# Fitting a minibinder to a RimJ/RimL acetyltransferase

This site poses a problem of mixed chemistry: leucines, prolines and aromatic rings lie among acidic side chains and backbone groups. A binder must cover the nonpolar patches without stranding polar atoms that lose their water.

The target is a RimJ/RimL family protein N-acetyltransferase from Pseudomonadota. All structures and binding effects here come from computed models, not measurements.

Target sequence: MPHDIEFVPYDDTFLSLSWGWLNDPEIKALTMTPDFSRAAQASWYDSLPGRGDYLIWGVMYASRPVGVCGLKGIADGTGEYWGYIGDKTCWGKGVGGRMVGFIEDQARALGLGGIWLRVWDGNSRARGLYEKLGYRLDRHADDVVLLKKPLH

Starting binder: MTIEELFAIEDHEEFLAALVRYREHYRRHHHHSLDDRMAIILLEQVIRQFRRARRRGRPGSANSRRMRRYYAQLLRNMRRRARRAAARRAAR

The two are predicted to dock like this:
Amino acid sequence: MPHDIEFVPYDDTFLSLSWGWLNDPEIKALTMTPDFSRAAQASWYDSLPGRGDYLIWGVMYASRPVGVCGLKGIADGTGEYWGYIGDKTCWGKGVGGRMVGFIEDQARALGLGGIWLRVWDGNSRARGLYEKLGYRLDRHADDVVLLKKPLH
Amino acid sequence: MTIEELFAIEDHEEFLAALVRYREHYRRHHHHSLDDRMAIILLEQVIRQFRRARRRGRPGSANSRRMRRYYAQLLRNMRRRARRAAARRAAR
């Protein structure tokens, strides 16, 4: 039986795991994650219930927490996709594509007309995935690529 | 039923049934504001999560109470914003 992927509300389990995930130097570089303190992370987490432009999910694979994805900056008919797979044993298994597909479904349910994202120029795997999924170049500035996809 | 009453239900089966009824009522009676759509998405995810926990035989833990408070707060905030937006439209 294939392993199921599930998208669950972000909670303190994912908060705890994301400290380790986003402080892994490889993941930090691929996601362009700035340095952050535990206090800053806690403050960010406490702010989530009050945000009206921000959705975040925990990602479960084979009944294990493996990553995070969401939409941020939701305004004017669009939102920014963001996400990562913190559990590296799940890389290369199609999880990233299912995360993007799930977020696209949520964006459609919200009535958004498009999704955009930022990706590090050197993140070849993620760029390839997004291009395969229909995201197209909008802007390339320094080492950051902005891609967009209209939703129908 | 208020959000507080809904999330105070301790019996796992009663809570799931109430969640499903609340989501259906919400979907039928609230307009298509962004916050109302976000609330529906949250309700669907909470229902899915608690159905999965039931299948695994893991109901009613201390983690479950903490998670219920968190979800209730998210839903209350979404509902409050949706109500403010509706009031502004009515007042012009």

The 92-residue binder meets the target through helices 3 and 4. Every swap is in the binder, and each mutant is compared with the parent, the best design so far.

## R52K

Q: Binder R52, in helix 3, forms a salt bridge with target E6. What happens with lysine?

A: Computed binding is about unchanged, and the parent stays. Lysine keeps the salt bridge, as its positive charge would suggest.

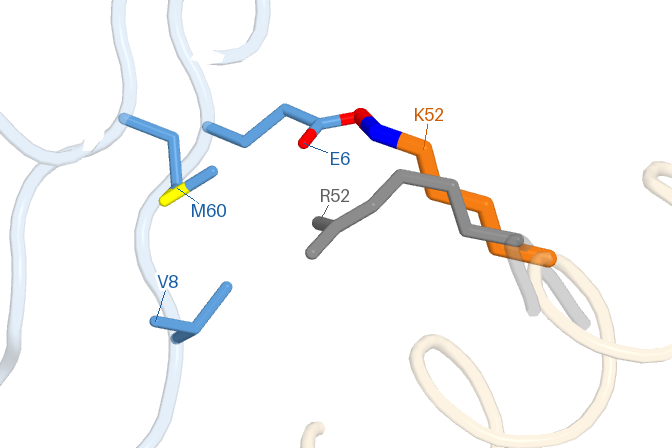
R52K near target E6, V8 and M60, with the old side chain gray, the new one orange and target residues blue. These views use one predicted model apiece and draw its polar contacts as dashes; only those that persist from model to model count as bonds in the text.

## Q45Y

Q: Binder Q45, in helix 3, rests against target P9 and W57. How does tyrosine fare?

A: The swap is computed to be unfavorable and is dropped. No reliable pose emerges, so crowding by the ring is only a guess.

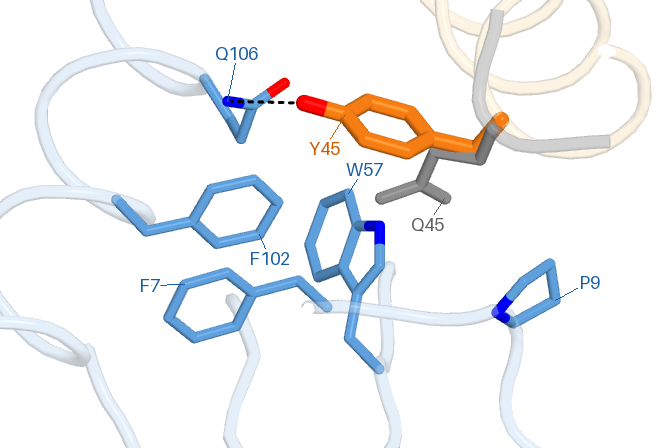
Q45Y with target F7, P9, W57, F102 and Q106.

## N77S

Q: Binder N77, in helix 4, touches target P49 and hydrogen-bonds to its backbone. What does serine do?

A: The mutant scores level with the parent, which stays. Serine makes the same contacts, its hydroxyl apparently standing in for the amide.

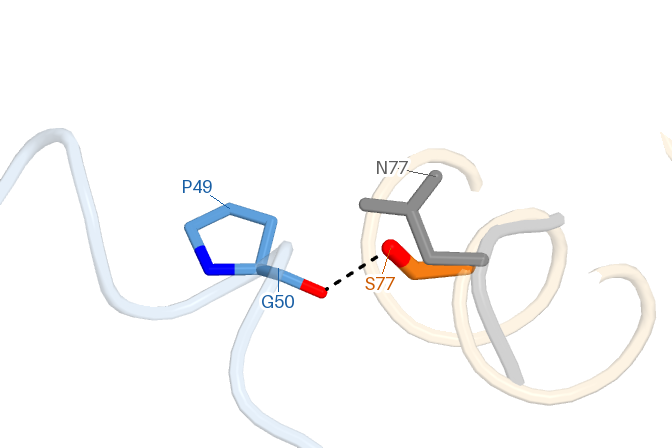
N77S with target P49 and G50.

## M38V and Q45W

Q: In binder helix 3, M38 lies against target L55 and L110, and Q45 against target P9 and W57. What follows from valine and tryptophan, respectively?

A: Computed binding goes down sharply, and both swaps are discarded. The placement becomes uncertain. Valine may be too short or tryptophan too bulky, but their effects cannot be separated.

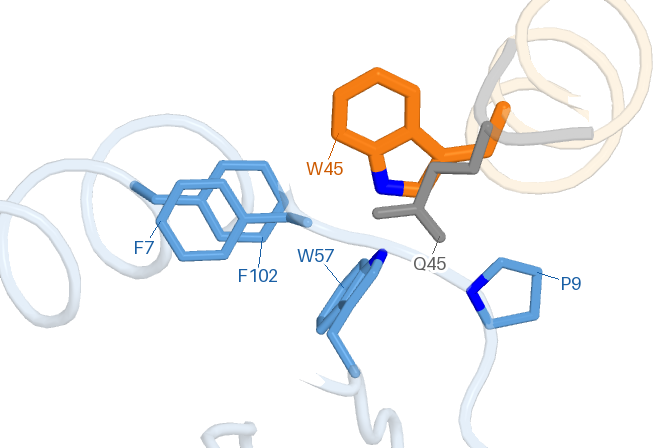
Q45W with target F7, P9, W57 and F102.

## R66M

Q: Binder R66, in helix 4, forms a salt bridge with target D12. What is the effect of methionine?

A: It is predicted to impair binding and is not kept. There is no dependable pose to inspect. Methionine cannot pair charges, which may matter in this particular parent.

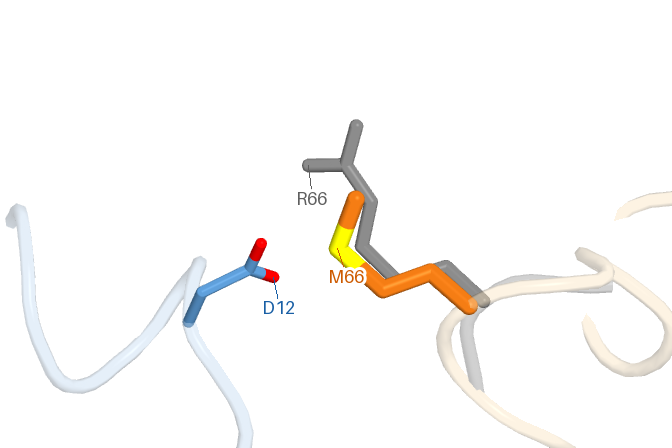
R66M with target D12.

## R52A

Q: What happens when binder R52, the salt-bridge partner of target E6, becomes alanine?

A: The calculation has no clear preference, so the parent stays. Alanine hardly reaches target E6, suggesting that the salt bridge contributes little.

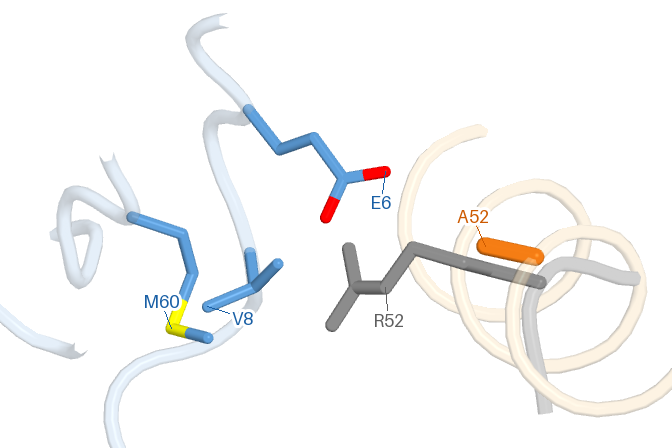
R52A with target E6, V8 and M60.

## R37Q and R48P

Q: In binder helix 3, R37 contacts target L110 and hydrogen-bonds to its backbone, while R48 grazes target F7. How do glutamine at 37 and proline at 48 fare?

A: The pair is strongly disfavored by the calculation and is dropped. No trustworthy pose results. Proline may distort the helix, or glutamine may miss the backbone bond.

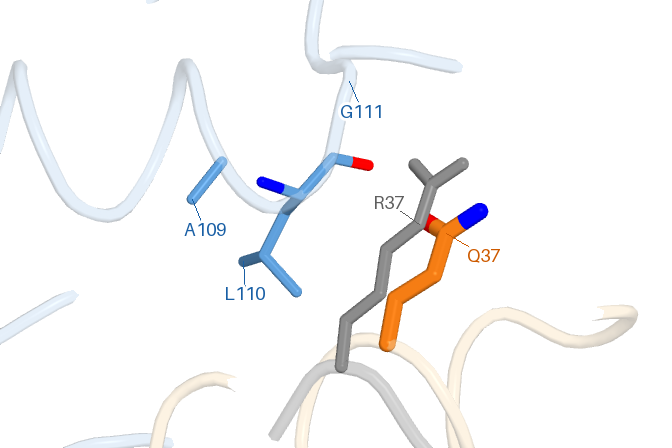
R37Q with target A109, L110 and G111.

## Q49A

Q: Binder Q49, in helix 3, only brushes target P9. What does alanine do?

A: Computed binding goes up greatly, and this mutant becomes the parent. Binder A49 sits against target P9, and binder N63 gains a hydrogen bond to target D11 and contact with D12. Binder Q45 leaves target P9, and binder N77 loses its bond to the target P49 backbone. The small methyl group probably lets the binder settle into a better fit.

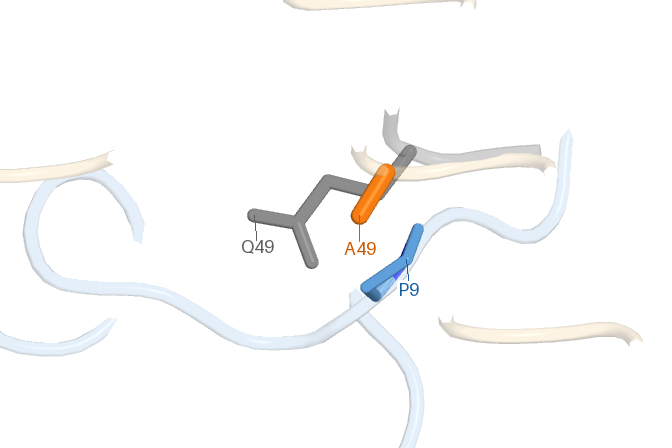
Q49A with target P9, the old binder laid onto the new pose.

## Q45K

Q: Binder Q45 now hydrogen-bonds to the backbone of target I56 and leans on W57. What about lysine?

A: The mutant scores below the parent and is set aside. Lysine keeps both contacts and binder N77 regains its backbone bond, but binder N63 and M67 lose hold of the target D11–D12 region. A small shift in the pose may be responsible.

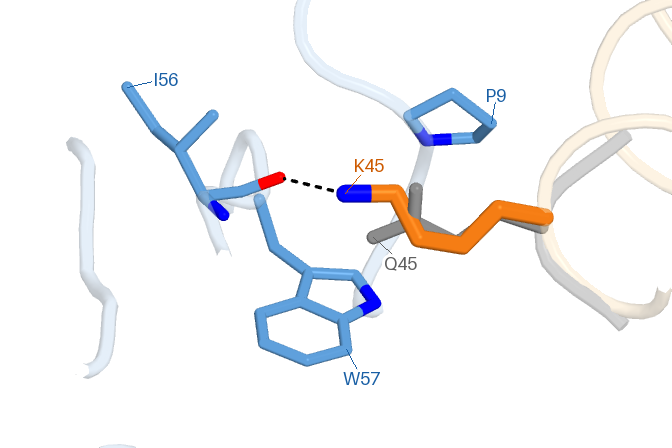
Q45K with target P9, I56 and W57.

## V46A

Q: Binder V46, in helix 3, has no consistent contact with the target. What is the effect of alanine?

A: It is predicted to improve binding and is carried forward. Alanine makes no steady contact either, though binder N63 now also packs against target D11. The contacts offer little explanation; alanine's preference for helices may help.

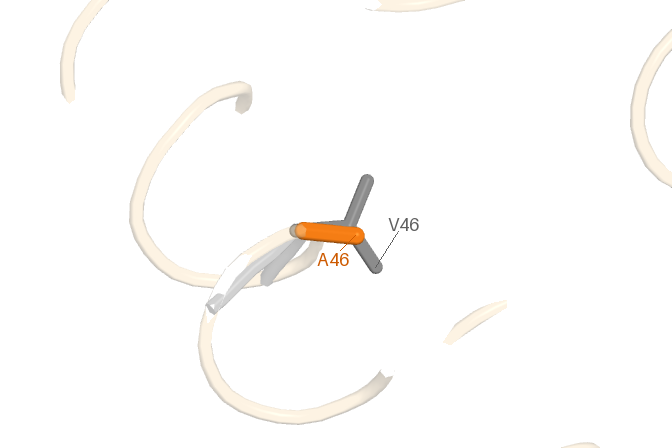
V46A, with no target residue close enough to be drawn.

## R66M with A46 and A49 present

Q: Binder R66 now forms salt bridges with target D12 and D46 and touches target Y45. How does methionine fare in this parent?

A: Computed binding holds roughly steady, and the parent stays. Methionine lies against target D12 and Y45 without the salt bridges, and binder R48 loses its bridge to target E6. The remaining interface may now make the charge at binder 66 dispensable.

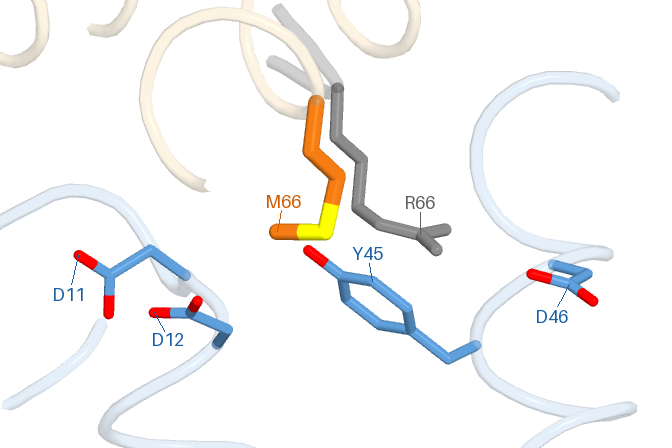
R66M with target D11, D12, Y45 and D46.

## R48E and Y70R

Q: Binder R48 forms a salt bridge with target E6, bonds to the F7 backbone and touches P9. Binder Y70, in helix 4, rests on target L48 and P49. What follows from glutamate at 48 and arginine at 70?

A: The pair is favored by the calculation and joins the parent. Binder E48 keeps only the contact with target P9. Binder R70 hydrogen-bonds to the backbone and side chain of target Y45 and packs against Y45 and P49. Arginine's long chain and hydrogen-bond donors plausibly suit this patch, but neither swap is tested alone.

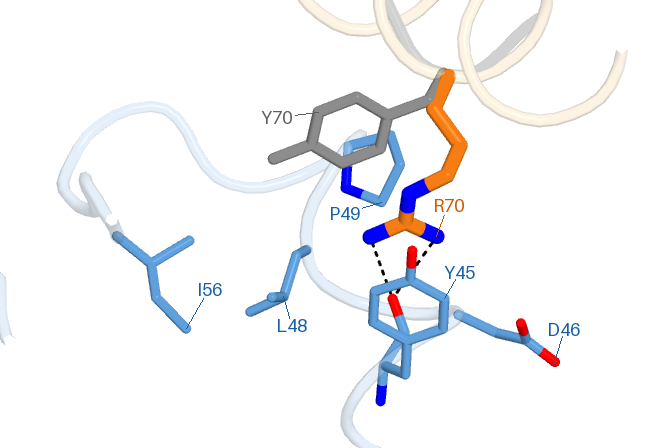
Y70R with target Y45, D46, L48, P49 and I56.

## E48Q and R66N

Q: Binder E48 touches target P9, and binder R66 pairs with target D12. What happens with glutamine and asparagine, respectively?

A: The mutant scores about the same as the parent, which stays. Binder Q48 bonds to the target F7 backbone and contacts V8 and P9, while binder N66 only skims target D12 and Y45. Neither charge seems essential here, although opposing effects could cancel.

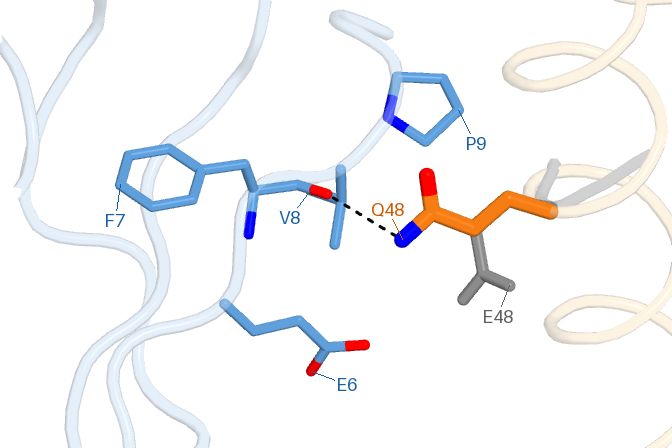
E48Q with target E6, F7, V8 and P9.

## Q45F

Q: Binder Q45 still bonds to the target I56 backbone beside W57. What does phenylalanine do?

A: The swap is computed to be highly unfavorable and is dropped. The ring contacts target W57, F102 and Q106 but cannot make the backbone bond. Despite new contacts in helix 4, binder M38, I41 and E48 lose target I74, L55 and P9, respectively. As may be true of tyrosine, the ring seems too bulky for helix 3 to seat well.

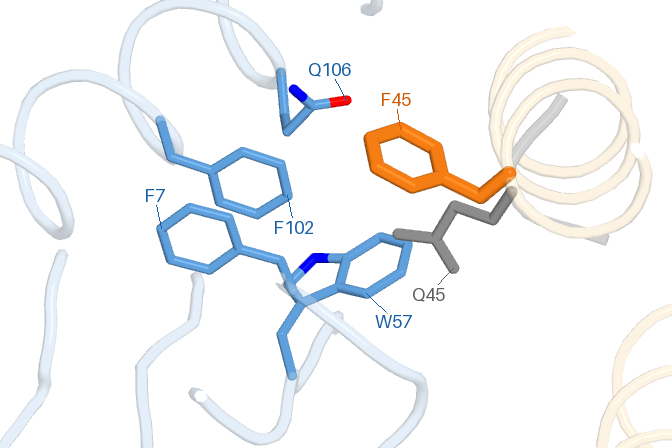
Q45F with target F7, W57, F102 and Q106, the old binder laid onto the new pose.

## N63A and R70L

Q: In binder helix 4, N63 hydrogen-bonds to target D11 and the D12 backbone, while R70 bonds to target Y45 and touches P49. How do alanine at 63 and leucine at 70 fare?

A: Computed binding goes down, and the parent stays. Binder A63 has no lasting contact, and binder L70 retains only target P49. The lost hydrogen bonds are a likely cause, though each swap's share is unknown.

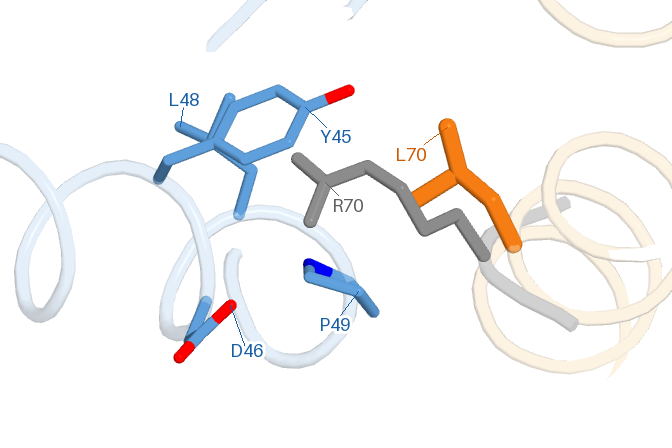
R70L with target Y45, D46, L48 and P49.

## R52I

Q: Binder R52 now lies against target V8. What is the effect of isoleucine?

A: Predicted binding changes little, and the parent stays. Isoleucine keeps that contact, so this position again appears tolerant.

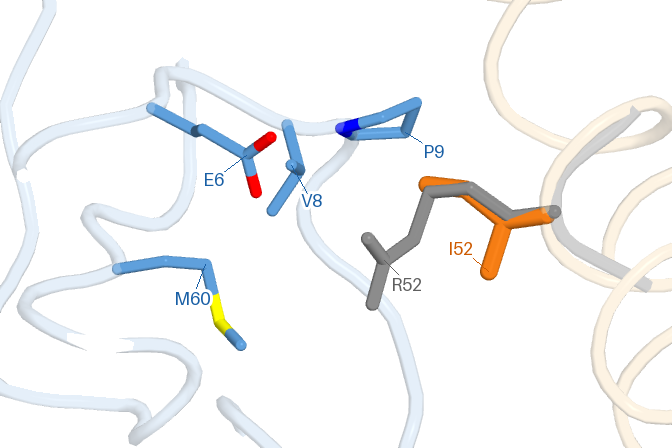
R52I with target E6, V8, P9 and M60.

## The final design

The best design carries V46A, R48E, Q49A and Y70R. It scores far above the starting binder, and its interface is predicted with confidence.

Final binder: MTIEELFAIEDHEEFLAALVRYREHYRRHHHHSLDDRMAIILLEQAIEAFRRARRRGRPGSANSRRMRRRYAQLLRNMRRRARRAAARRAAR

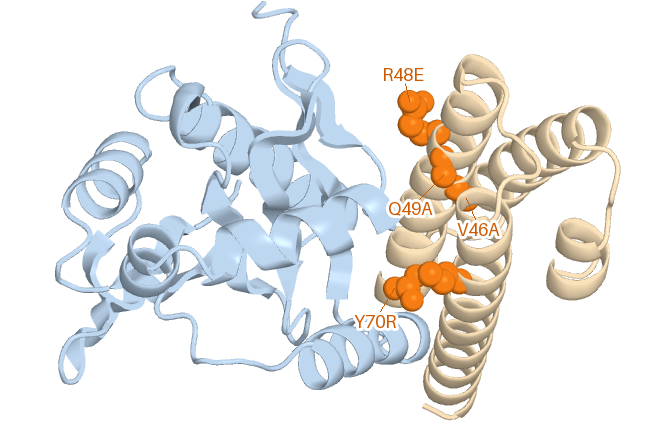
The final complex, with the target pale blue, the binder pale orange and side chains that differ from the start as orange spheres.

## What this target wants

On binder helix 3, the predictions favor alanine at 49, against target P9, and at 46, away from direct contact. At binder 45 they favor glutamine, which reaches the target I56 backbone. Nonpolar binder L34, M38, I41 and L42 cover target L55, W57, I74 and L110, while binder R37 bonds to the L110 backbone; none of these is tested alone.

On helix 4, the predictions favor hydrogen-bonding side chains: binder N63 at target D11 and D12, and binder R70, introduced with E48, at target Y45. That evidence comes from paired swaps. Binder Q73 and L74 cover target P49.

Salt bridges appear less important. Binder 52 tolerates lysine, alanine and isoleucine, and the need for arginine at 66 depends on the parent. The predictions argue against aromatic rings or lysine at binder 45, against removing the hydrogen bonds at 63 and 70 together, and against combining R37Q with proline at 48.